The target was NudJ, a Nudix-family phosphatase from Gammaproteobacteria. Its binding site spanned several strands, a helix and neighbouring loops.

Target sequence: MNQEASSPYTPHCTVATVVERQQRYLLVLEERNGRLLYNQPAGHLEAGESLIEAAARETLEETAWNVQIRAYLGVSLYRAPANGVTYVRHSFSGRAMGFEPERALDSGIVEAVWLDITEIEALRDHLASPLVYQDILRYRQDKLYPLEMADTYIAP

Starting minibinder, 79 residues: MRRKRLRVRIRKFDGGLTVVILKIEDGMDDFILIKGELTEEAVDRLIEKHPRLKRFRDEMLEVIRTGKPVVFEIEVEED

All structures and binding effects here, however plausible, were computed rather than measured. Target residues are always labelled as such; all others belong to the binder.

## Variant 1

F31->Y added a hydroxyl to a strand 3 ring that rested against target L115, E119 and L123. It was predicted to impair binding. No reliable pose emerged, though the lengthened, rigid side chain may have lacked room.

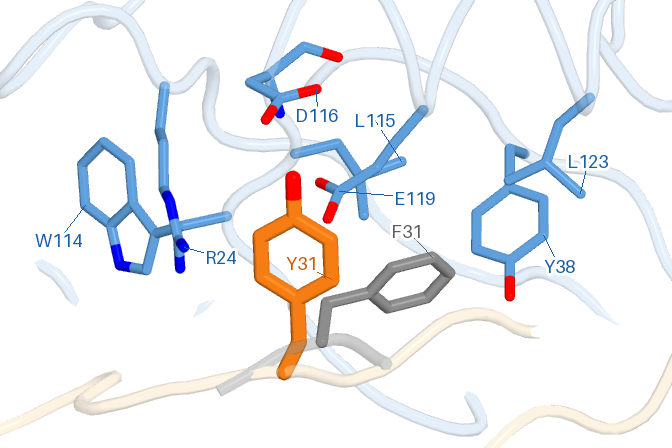
F31->Y overlaid on the earlier pose, with the old side chain gray, the new one orange and target residues, including L115, E119 and L123, blue. In every panel, a dashed line is a polar contact in that particular model; the description keeps to bonds found in a majority of the models.

## Variant 2

D26->Y + G27->I + F31->Y repeated that substitution and enlarged two residues at the entry to strand 3, both grazing target W65 and F99. Predicted binding was again impaired. Without a dependable pose, the added bulk could not be judged separately.

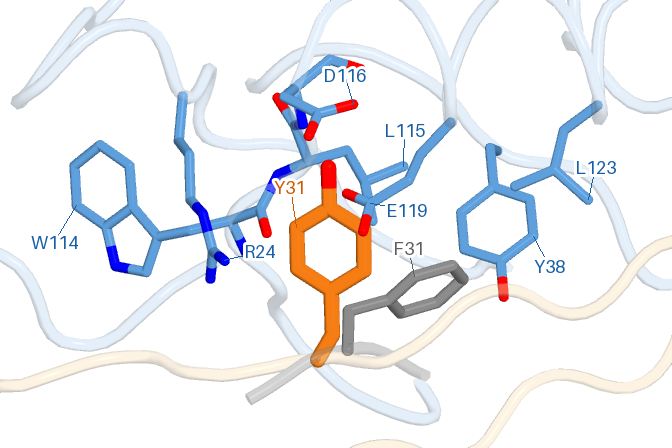
F31->Y on the earlier pose, near target Y38, L115 and L123.

## Variant 3

In D14->S + M28->D + K35->W, loop residue D14 had brushed target H126, while on strand 3, M28 lay against target R21 and K35 hydrogen-bonded to the backbone of target A122. The set was predicted to impair binding. Its placement was uncertain, but losing the two strand contacts may have mattered.

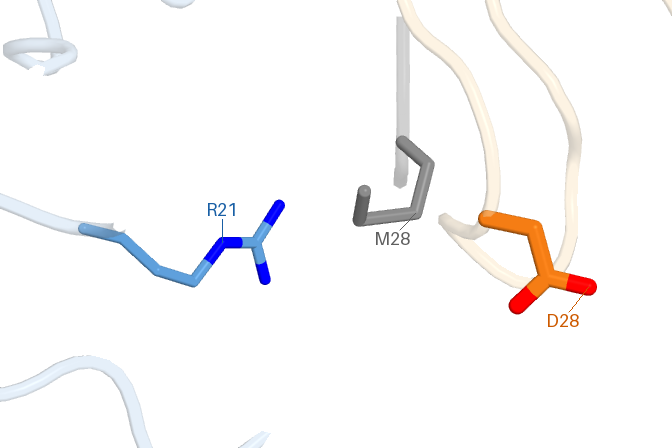
M28->D on the earlier pose, beside target R21.

## Variant 4

R9->S shortened a strand 1 residue that lay against target E111 and formed a salt bridge with it. This single substitution was predicted to improve binding greatly, and the variant became the current lead. S9 hydrogen-bonded to target E111, and R11 took up the salt bridge. D14 gained a backbone hydrogen bond to target H126, and M28 reached target W65. A small polar residue probably satisfied the glutamate while leaving room for the neighbouring arginine.

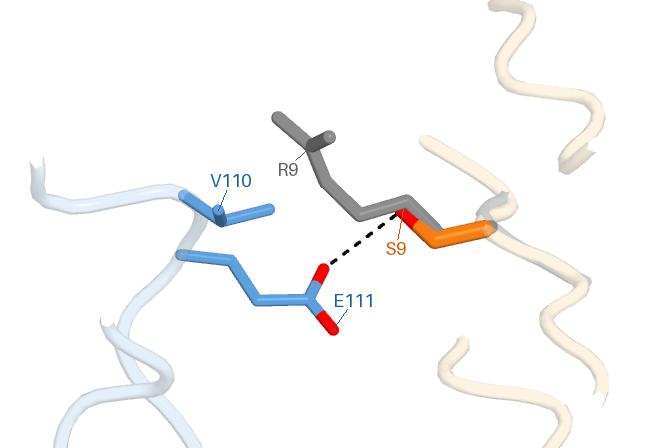
R9->S beside target V110 and E111.

## Variant 5

L22->Q + D29->S + F31->R altered strands 2 and 3. L22 had no stable partner, D29 engaged target R24, V113 and W114, and F31 touched target V113, L115, E119 and L123. Together they were predicted to improve binding, and all were carried forward. Q22 met target F99, S29 kept the backbone-mediated hydrogen bonds but not the salt bridge to target R24, and R31 hydrogen-bonded to target Y38. F13 also gained target L36 and Y38. Broader contact may have helped, though no single substitution could be credited.

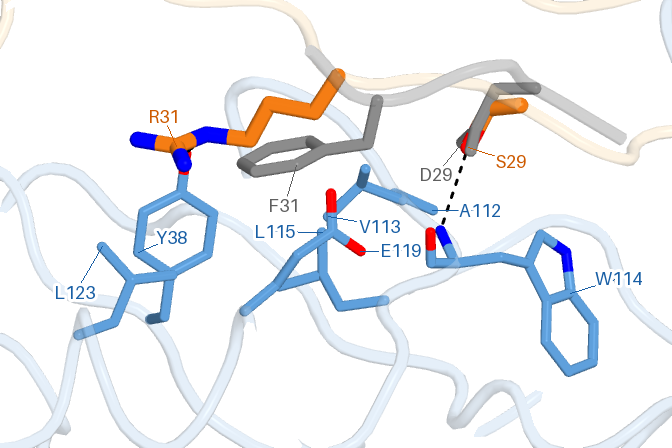
F31->R + D29->S near target Y38, W114, L115 and L123.

## Variant 6

R7->K + S9->G + D14->A replaced two strand 1 partners of target E111 and a hydrogen-bond partner of target H126. The prediction was severely impaired binding. Neither K7 nor G9 held the glutamate, and A14 merely leaned on the histidine, suggesting that the polar contacts mattered collectively.

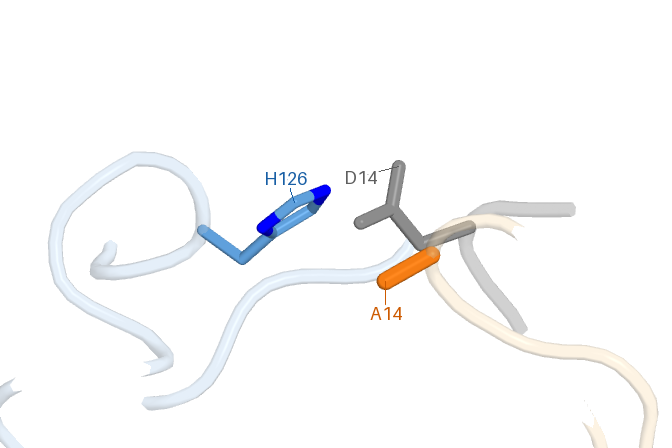
D14->A beside target H126.

## Variant 7

Before F13->L + Q22->Y + G27->F, the strand 1 ring of F13 sat among target L36, Y38, L123 and H126. Q22 touched target F99, and the G27 backbone bonded to target W114. The variant was predicted to impair binding sharply and could not be placed reliably. A lost ring or crowding at position 27 could have been responsible.

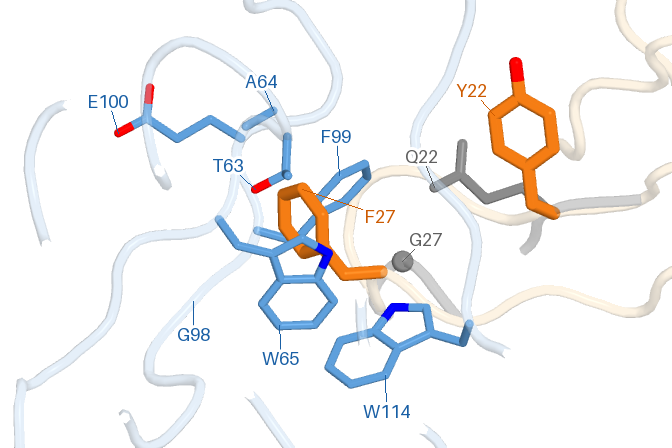
G27->F + Q22->Y on the earlier pose, near target W65, F99 and W114.

## Variant 8

R11->M + D14->P + I24->F changed an arginine then only skimming target L29, L36, V110 and E111, plus loop residues contacting target H126 and P101. Modelled binding was greatly impaired, with no trustworthy pose. Charge loss or proline's backbone constraint might have contributed.

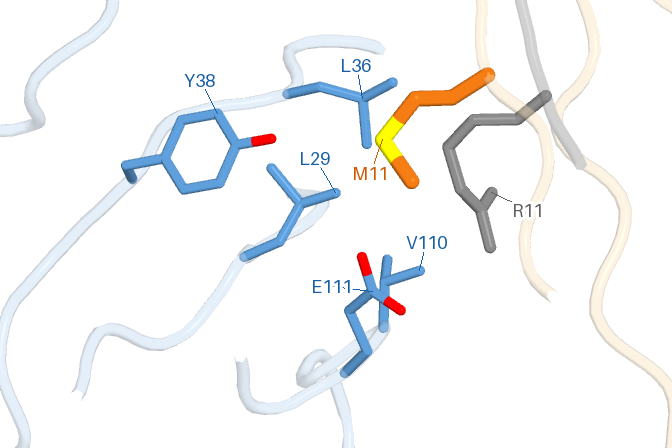
R11->M near target L29, L36, V110 and E111.

## Variant 9

G16->L added a side chain at a strand 2 position without lasting target contact. It was predicted to impair binding. L16 reached target H126, while F13 exchanged target L123 and H126 for target L29. In this setting, the leucine perhaps displaced more useful packing than it supplied.

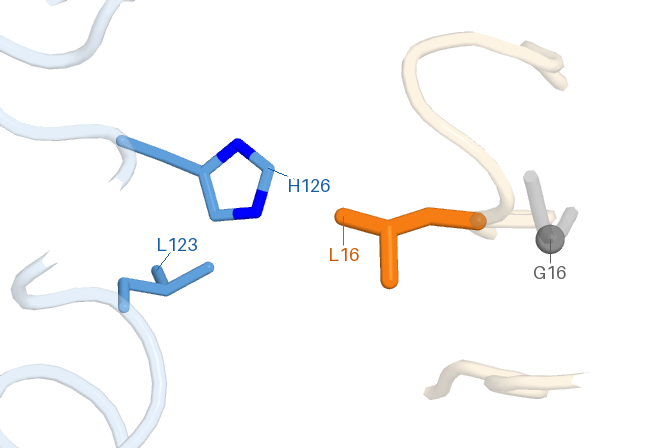
G16->L beside target L123 and H126.

## Variant 10

M28->G + D30->L + R31->T changed strand 3, where M28 touched target R21 and W114, D30 paired with target R24, and R31 met target Y38, L115 and L123. A large impairment of binding was predicted. G28 and L30 made only glancing contacts, T31 retained just target L115, and F13 lost target L36 and Y38. The combined losses probably explained the result.

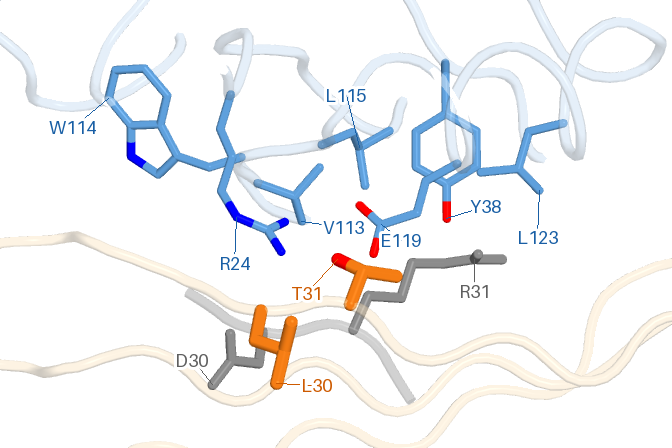
R31->T + D30->L near target R24, Y38 and L115.

## Variant 11

F13->L + Q22->F + I24->V replaced the ring beside target L36 and Y38 and the residues touching target F99 and P101. These were predicted to impair binding heavily. The binder shifted, L13 kept only target L36 and H126, and F22 and V24 found no steady partners. Leucine may have been a poor replacement for a broad ring, although its effect was not isolated.

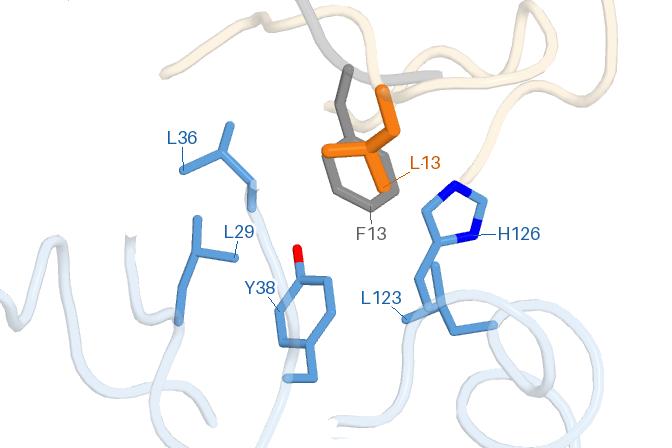
F13->L among target L29, L36, Y38, L123 and H126.

## Variant 12

M28->F + R31->F + I32->Y put three aromatics on strand 3. M28 had touched target R21 and W114, R31 had met target Y38, L115 and L123, and I32 had no regular partner. Predicted binding was essentially unchanged, so the current lead stayed. F28 added target W65 and F31 added target E119, gains possibly offset by D14 losing target H126.

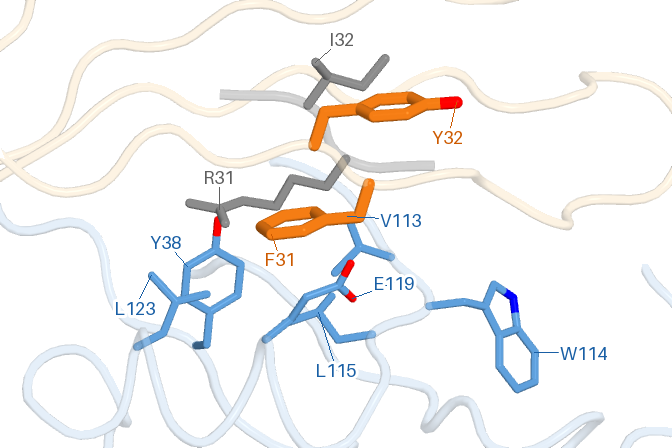
R31->F + I32->Y near target Y38, L115, E119 and L123.

## Variant 13

R11->E + F13->V + D14->L altered the stretch facing target E111, L36, Y38 and H126. Binding was predicted to be badly impaired. No convincing pose resulted, but an acid near target E111 could have been repelled, and valine offered less surface than phenylalanine.

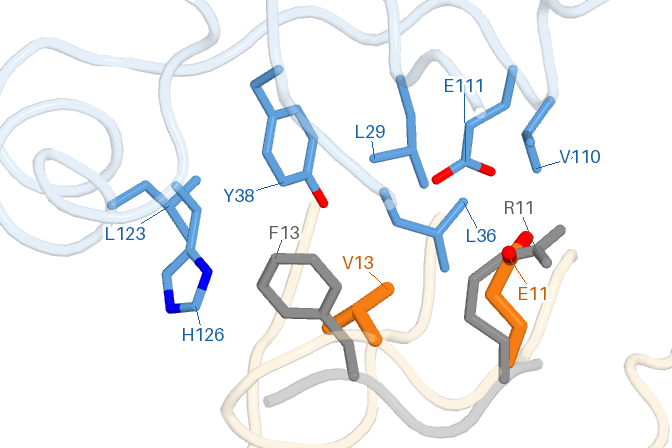
F13->V + R11->E near target L36, Y38 and E111.

## Variant 14

R11->N + F13->I + S29->V changed the same two strand 1 positions and the serine bonded to target R24 and W114. This too was predicted to impair binding strongly. The geometry remained unresolved, though ring loss at position 13 was again a plausible factor.

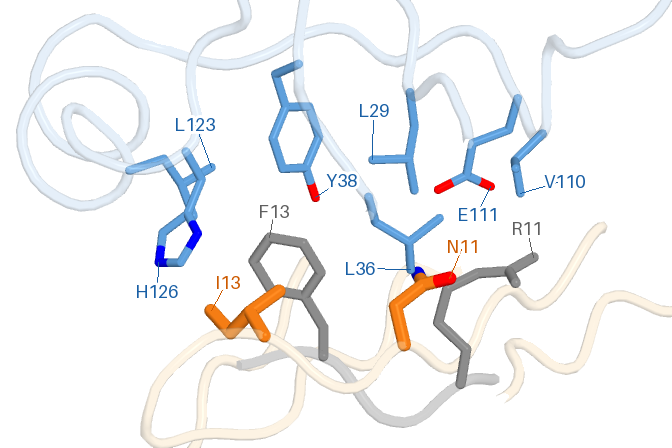
F13->I + R11->N near target L36, Y38 and E111.

## Variant 15

G16->L + R31->F + L33->F changed two residues without stable contacts and the arginine bonded to target Y38. The combination was predicted to improve binding and became the current lead. L16 met target L123 and H126; F31 met target Y38, L115, E119 and L123; and F33, on strand 3, covered target E119, A122 and L123. D14 gained a salt bridge with target R35.

F13 exchanged partners as it had with G16->L alone. This time, three hydrophobic side chains converging on target L123 may have repaid that cost.

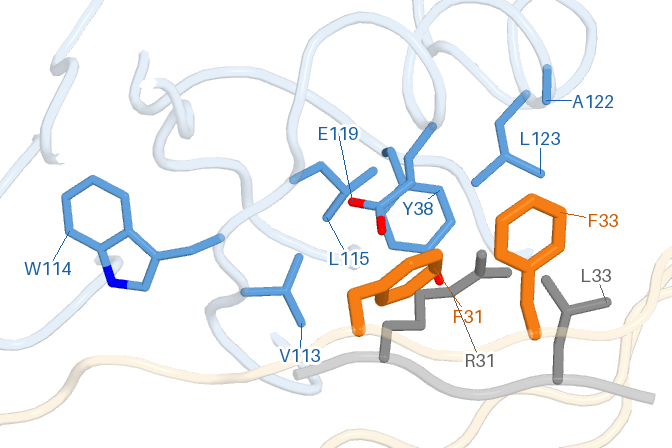
R31->F + L33->F near target Y38, E119, A122 and L123.

## Variant 16

S9->Y + R11->L + L16->M replaced two polar partners of target E111 and the leucine against target L123 and H126. Computed binding was drastically impaired, and no pose was secure. Bulkier or less polar neighbours may have left the glutamate unsatisfied.

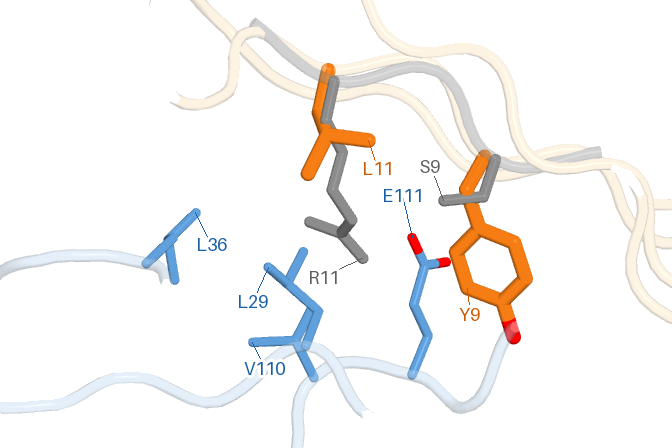
R11->L + S9->Y on the earlier pose, near target V110 and E111.

## Variant 17

In R11->D + F13->M + I24->S, R11 had paired with target E111, F13 had nestled against target L29, L36 and Y38, and I24 had grazed target F99 and P101. The substitutions were predicted to impair binding greatly. Charge reversal and ring loss were plausible causes, without a reliable structure to check them.

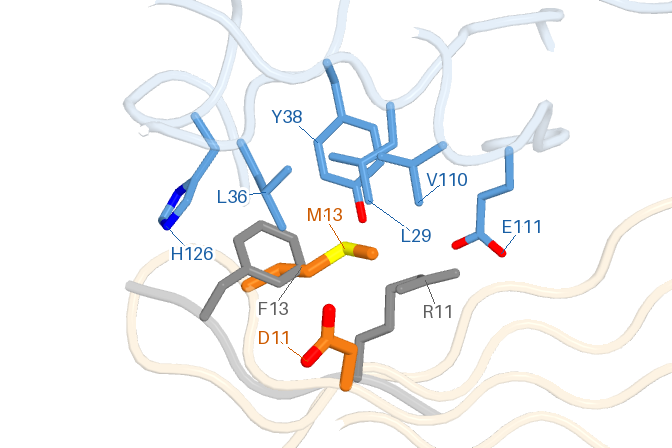
F13->M + R11->D on the earlier pose, near target L36, Y38 and E111.

## Variant 18

M28->G removed a side chain lying across target R21, W65 and W114. Predicted binding held about level, and the substitution was not kept. Glycine scarcely reached those residues, suggesting that the methionine's packing contributed little overall.

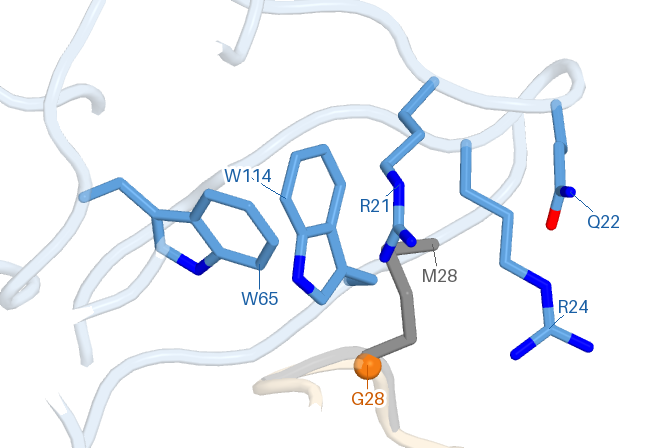
M28->G near target R21, W65 and W114.

## Variant 19

V20->T + M28->F + E37->K changed that methionine, a strand 2 contact with target V113 and a loop residue without a steady partner. No appreciable change in binding was predicted, and the current lead remained. T20 hydrogen-bonded to target E111 and F28 spread over target R21, Q22, R24 and W114, perhaps balancing the lost backbone bond from G27 to target W114.

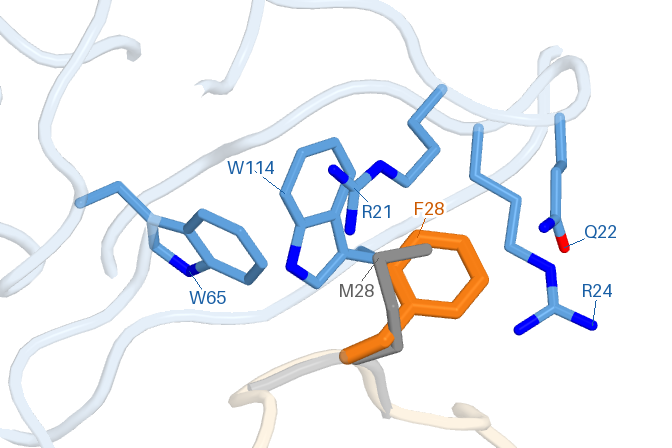
M28->F near target R21, Q22, R24 and W114.

## What the target favored

Variant 15 ranked best overall, with predicted binding far better than the start. It carried R9->S + G16->L + L22->Q + D29->S + L33->F, position 31 having returned to phenylalanine.

Final sequence: MRRKRLRVSIRKFDGLLTVVIQKIEDGMSDFIFIKGELTEEAVDRLIEKHPRLKRFRDEMLEVIRTGKPVVFEIEVEED

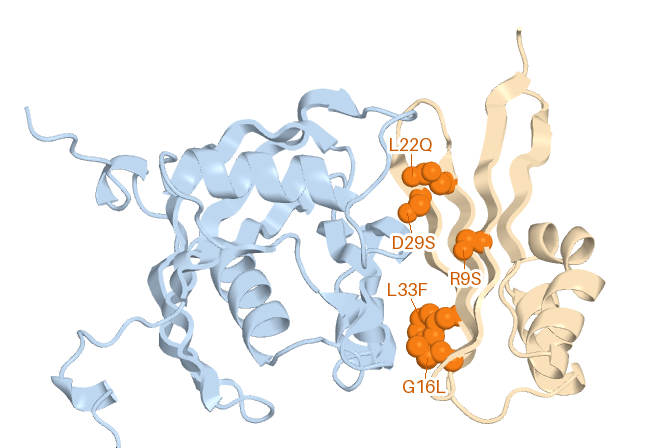
The final complex, with the target pale blue, the binder pale orange and side chains differing from the start as orange spheres.

The predictions favored two hydrophobic patches: F13 against target L29, L36 and Y38, and L16, F31 and F33 together around target L123. Polar contacts bordered them, with small S9 and positive R11 at target E111, acidic D14 and D30 at target R35 and R24 respectively, and K35 at target A122 and D125. Small G27 and S29 supplied backbone-mediated bonds to target W114, while position 28 tolerated very different sizes.

The predictions disfavored arginine at position 9, tyrosine at 31, and leucine at 16 without its aromatic partners. Every variant replacing R11, F13 or D14 also fared worse, always alongside other substitutions, so the models supported keeping that basic, aromatic and acidic trio intact.